Side-chain replacements in a nanobody against a HemY homolog

The target, a homolog of E. coli HemY from Enterobacteriaceae (possibly one domain of it), had this sequence: MGDRPLLWSTLGQSLMKHGEWQEATLAFRAALKQRPDAYDYAWLADALDRLHQPEEAATMRRDGLMLTLQNNNPPQ

The starting binder, a nanobody (VHH) of 114 residues, had this sequence: QVQLVESGGGLVQVGGSLRLSCVVSGSISDNNFVGWYRQAPGKRREMVADINAFGDAYYAGSVKGRFTISRDNAKKTSYLQMNNVKPEDTGVYYCRLLISNSYWGQGTQVTVSS

The predicted pose of the binder on its target:
Amino acid sequence: MGDRPLLWSTLGQSLMKHGEWQEATLAFRAALKQRPDAYDYAWLADALDRLHQPEEAATMRRDGLMLTLQNNNPPQ
Amino acid sequence: QVQLVESGGGLVQVGGSLRLSCVVSGSISDNNFVGWYRQAPGKRREMVADINAFGDAYYAGSVKGRFTISRDNAKKTSYLQMNNVKPEDTGVYYCRLLISNSYWGQGTQVTVSS
């Protein structure tokens, strides 16, 4: 399965477009299993909100935010 | 290449309204998230509101019903309409553009006075 996280992410986005929230979470989790990615965390969080799992959605958004703060480390 | 500039922050009274704007300059892909985050002194930066590439908006529980995020893709601008503000809304507000990497604005201070 080498570097296939983009394929999983693209599948997840297509599933989101068609309202397949549960299958979208599986695809985004498969992508995230291979590497952390703020974009996939943000999509996963949206899918979890659609599935009425707001606490897990908030956790995924925090995890994605932490990646962006590490990569774009503004002065605090 | 990509720059984000926030505006509209300032002093607002409890119960008042304020509208923040974020203009994106540079070349960006269409498949992006646009959002607003905030950071109060001594606290972690947190999401306030976010719009995914399909235009669906999501909000933190603490602002739901009071704040509205919107975007105008033609103007490359996002807006955060803040209504019925509370002291706990005080903080630095950052806009974010998320594609493969995050881009952040410099932040704009919102201070809610009683």

The site lay on the target's helices. It offered aromatic surface at Y39 and W43, charged side chains at D46, D49, R50 and R61, and a largely nonpolar stretch at L65, T68 and L69. The nanobody met it with all three CDR loops and part of its framework. Residues are numbered sequentially along each chain, not by an antibody scheme.

All structures and effects described here were computed, and none was measured by experiment. Each design was compared with the parent sequence, meaning the best one up to that point.

Design 1. N52->Y, in CDR2, sent predicted affinity sharply down. The asparagine had rested against target W43 and made a hydrogen bond to target D46, whereas the tyrosine variant could not be placed on the target with confidence. The much larger ring probably could not fit where a short amide had served both neighbors.

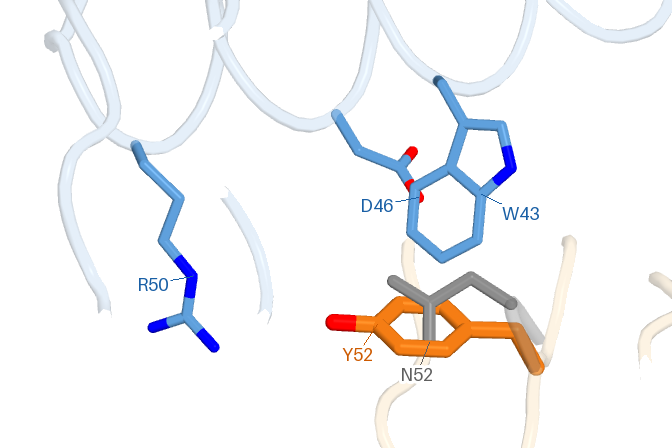
N52->Y laid onto the parent's pose near target W43, D46 and R50, with the old side chain gray, the new one orange and target residues blue. Only one of the repeated predictions is pictured each time, with dashes for its possible hydrogen bonds; the text goes by what most predictions agree on, which may be fewer bonds.

Design 2. For F33->I, in CDR1, the predicted binding outlook was strongly negative. The phenylalanine had lain against target Y39, A42 and W43, and no reliable binding geometry emerged with isoleucine. Both side chains are hydrophobic, so the loss suggested that this patch needed the breadth and flatness of a ring.

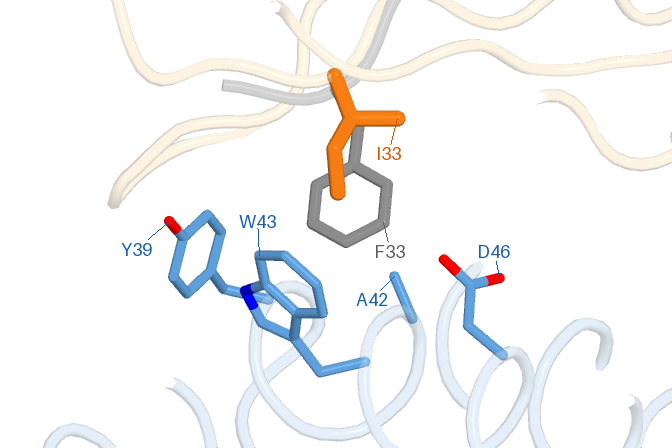
F33->I laid onto the parent's pose, with target Y39, A42, W43 and D46.

Design 3. A53->M, in CDR2, was computed to be worse than the parent sequence. Methionine touched target W43, as alanine had. Elsewhere, binder F33 reached target D46 and binder R45 reached target P74, while binder Y58 exchanged its contacts with target D46, D49 and R50 for one with R61. The long, flexible side chain found no new partner of its own and may have unsettled the loop.

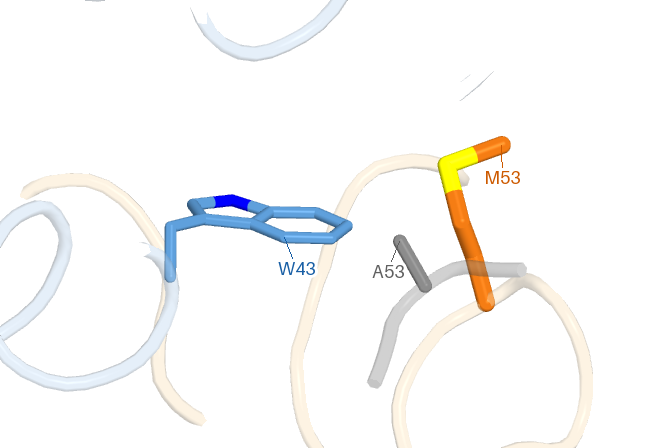
A53->M beside target W43.

Design 4. With Y58->E, also in CDR2, the binder was expected to rank far below the parent sequence. The tyrosine had covered target D46 and D49 and made a hydrogen bond to target R50. The glutamate variant had no dependable placement. It lacked the ring and brought a negative charge toward the target's aspartates, and either change could have hurt.

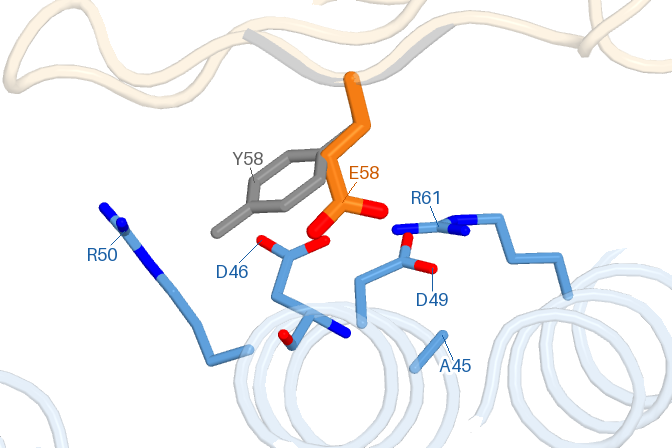
Y58->E laid onto the parent's pose, with target A45, D46, D49, R50 and R61.

Design 5. The modelled affinity of the Y58->L variant came out far behind that of the parent sequence. Again, no convincing complex replaced the one in which tyrosine met target D46, D49 and R50. Because leucine is uncharged, repulsion could not explain both losses at this position. The ring, its hydroxyl or both appeared to matter.

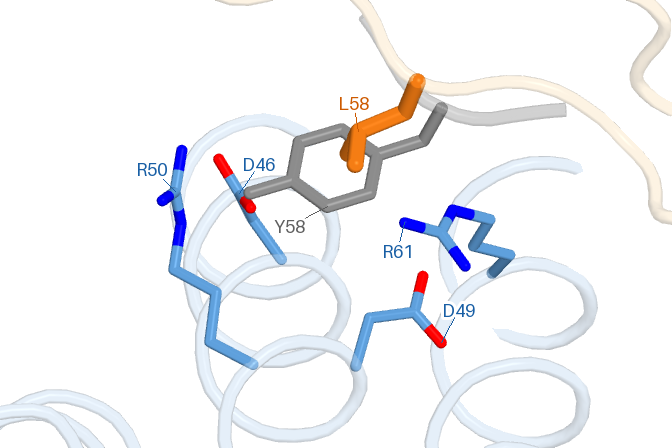
Y58->L with target D46, D49, R50 and R61.

Design 6. In the S102->E variant, altered in CDR3, predicted recognition of the target was much poorer. Glutamate kept the serine's contact with target T68 and added a hydrogen bond to it. Binder Y58 gained contact with target R61 but lost its hydrogen bond to target R50, and binder W104 left target L69. The new bond may not have repaid the cost of drawing a charge out of water beside a largely nonpolar surface.

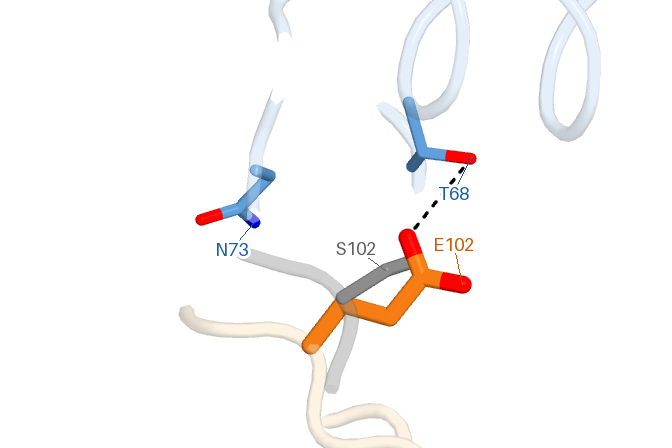
S102->E with target T68 and N73.

Design 7. D56->S, in CDR2, lowered predicted affinity steeply. The aspartate had formed a salt bridge with target R50, and with serine the binding arrangement became uncertain. Serine can make hydrogen bonds, but it is shorter and neutral, which probably made it a poor partner for the arginine.

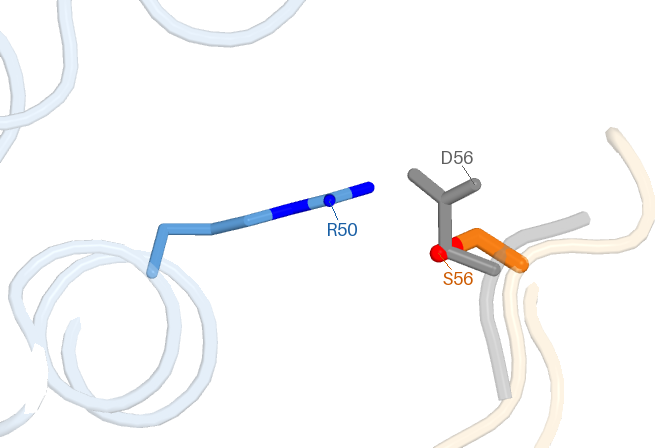
D56->S laid onto the parent's pose, with target R50.

Design 8. With F33->T, the computed outlook for binding was very unfavorable. The ring that had spanned target Y39, A42 and W43 gave way to a small polar side chain, and no trustworthy complex was found. Like isoleucine, threonine branches close to the backbone, and it probably left much of this patch uncovered.

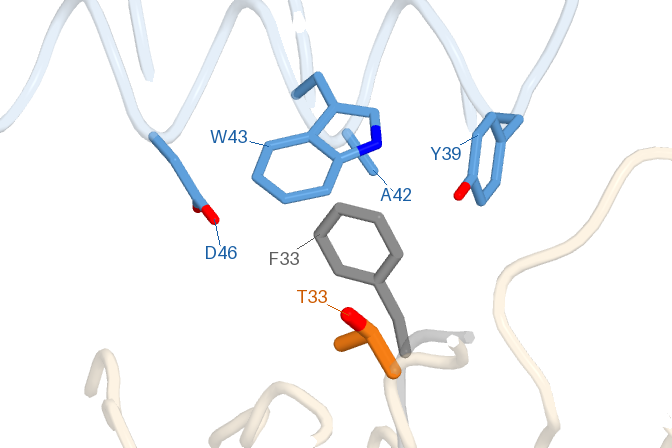
F33->T laid onto the parent's pose, with target Y39, A42, W43 and D46.

Design 9. D56->G was predicted to bind far worse than the parent sequence. Glycine left no side chain to pair with target R50, and the binder's position could not be settled. Added backbone flexibility may have contributed, but the simplest explanation covering both serine and glycine was the missing salt bridge.

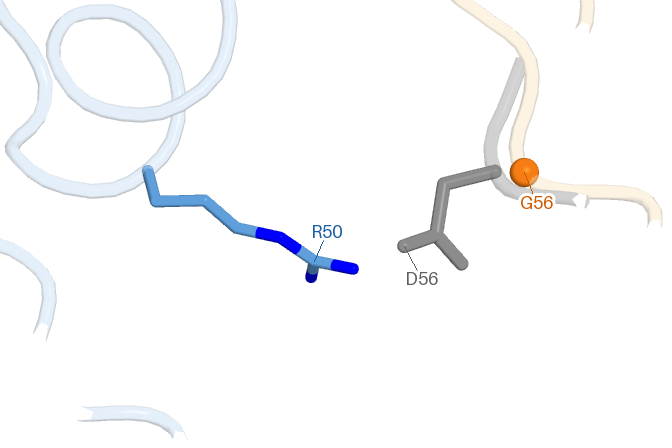
D56->G laid onto the parent's pose, with target R50.

Design 10. I99->W, in CDR3, ranked above the parent sequence in predicted binding. Isoleucine had only grazed target Y39, whereas tryptophan lay against it, and the broad indole plausibly made better use of that aromatic surface. The gain came even though binder D50 moved near the like charge of target D46, and binder Y58 traded target D46, D49 and R50 for R61. The replacement was carried forward.

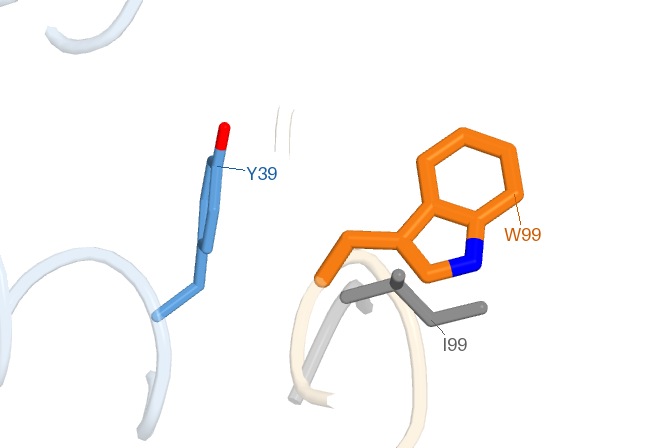
I99->W beside target Y39.

Design 11. The computed affinity of the S102->A variant came out ahead of the parent sequence, which now carried W99. In that parent the serine only brushed target T68, while alanine sat snugly against it. Binder Y58 returned to target D46 and D49, binder W104 contacted target L69, and binder D50 no longer lay close to target D46. Taken with the glutamate result, this suggested a preference for a small nonpolar group. A102 joined W99 in the parent sequence.

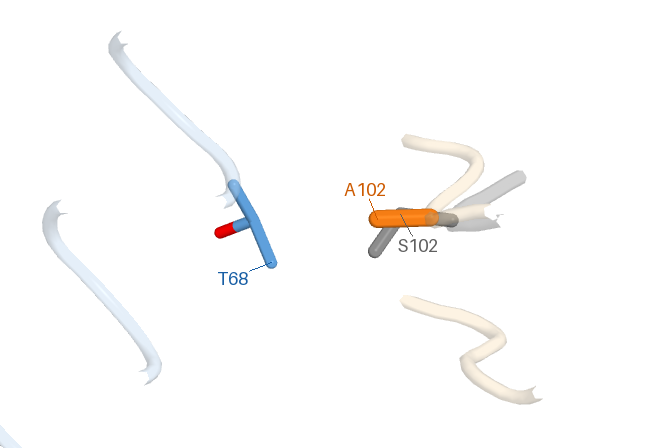
S102->A beside target T68.

Design 12. When Y58->E was tried on this new parent, modelled recognition of the target was far poorer. Here the tyrosine had touched target D46, D49 and R61 and was modelled with a hydrogen bond to R50. Glutamate again gave no credible complex, despite the arginines nearby. The CDR3 replacements had not made the tyrosine dispensable.

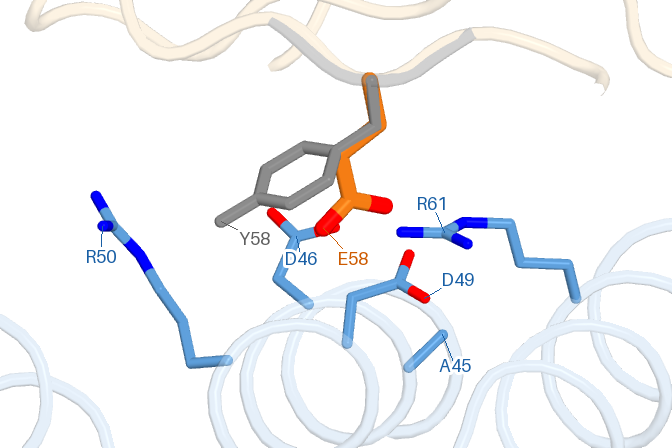
Y58->E laid onto the updated parent's pose, with target A45, D46, D49, R50 and R61.

Design 13. L98->M, in CDR3, left predicted affinity about level. Methionine lay against target A38 and Y39 just as leucine had. The two are nonpolar and similar in size, and apparently either could fill the space. The parent sequence kept L98.

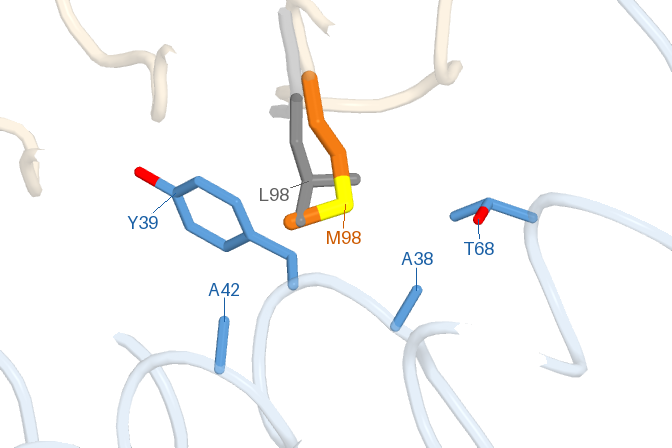
L98->M with target A38, Y39, A42 and T68.

Design 14. For Y58->D, the expected binding outlook was heavily negative. The tyrosine's contacts with target D46, D49, R50 and R61 gave way to a complex too uncertain to interpret. Aspartate may have been repelled by the target's own aspartates, but what it shared with both glutamate and leucine was the absence of the phenol ring.

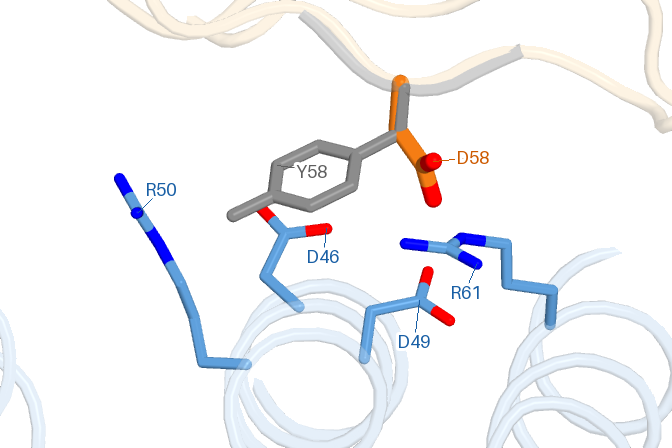
Y58->D laid onto the parent's pose, with target D46, D49, R50 and R61.

Design 15. A53->P was computed to be better than the parent sequence. Proline kept the alanine's contact with target W43, and binder R96 in CDR3 came to rest against target T68. The local contacts did not explain the gain. Unlike methionine, proline is compact and restricts the backbone, so it may have steadied CDR2 in a suitable shape. P53 was carried forward with W99 and A102.

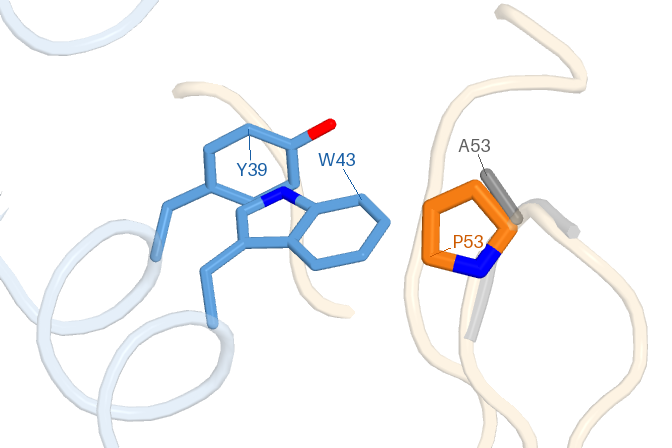
A53->P with target Y39 and W43.

Design 16. With F33->Y, the binder was predicted to rank below the parent sequence. Tyrosine kept the contacts with target Y39, A42 and W43, reached D46, and made hydrogen bonds to D46 and to the backbone of A42 and W43. However, the binder shifted on the target. Binder N31 lost a hydrogen bond to target Y39 and touched W43 instead, while binder N52 left W43. In the framework, M47 moved from target R61 to L65, and Y37 reached target L69. Accommodating the hydroxyl seemed to cost more than its bonds returned.

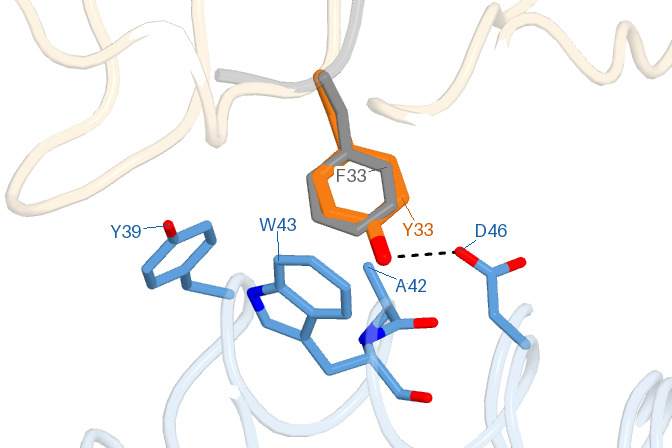
F33->Y with target Y39, A42, W43 and D46.

The best sequence overall was design 15, which combined A53->P + I99->W + S102->A. It had a confidently modelled interface and was predicted to bind far better than the starting nanobody.

Its sequence was: QVQLVESGGGLVQVGGSLRLSCVVSGSISDNNFVGWYRQAPGKRREMVADINPFGDAYYAGSVKGRFTISRDNAKKTSYLQMNNVKPEDTGVYYCRLLWSNAYWGQGTQVTVSS

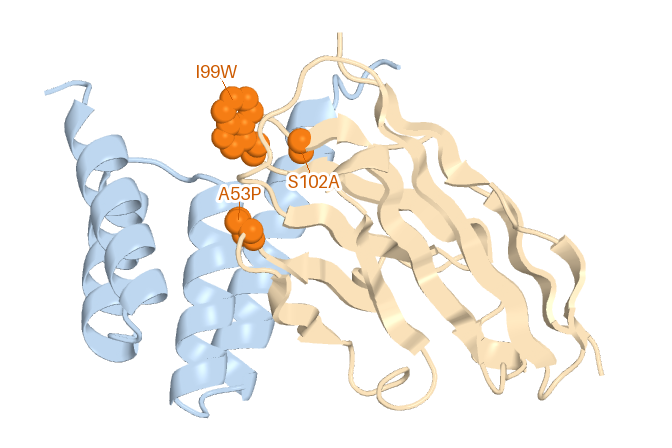
The whole final complex, with the target pale blue, the binder pale orange and the side chains that differ from the start as orange spheres.

For this target, the predictions favored a closely fitted, mostly nonpolar cover over Y39 and W43. On the binder, that meant phenylalanine at 33, tryptophan at 99, leucine or methionine at 98, and a compact residue at 53, with proline the best tried. Beside target T68, they favored a small nonpolar alanine at binder position 102.

Toward the charged part of the site, they favored binder N52 for its hydrogen bond to target D46, and binder D56 for its salt bridge with target R50. Binder Y58 was preferred to every replacement tried, although its partners varied between models and only target R61 remained in the final one. Other binder residues contributed contacts but were never varied: N31 with target Q13 and Y39, F54 with target M16, K17 and W43, and framework Y37, R45, M47 and W104 along the target stretch from R61 to N72.

The predictions argued against losing the rings at binder positions 33 and 58, removing the charge at 56, putting a large side chain at 52 or a long one at 53, and placing glutamate at 102. They also argued against judging a replacement by its hydrogen bonds alone, since Y33 and E102 each added such bonding and still lowered predicted binding.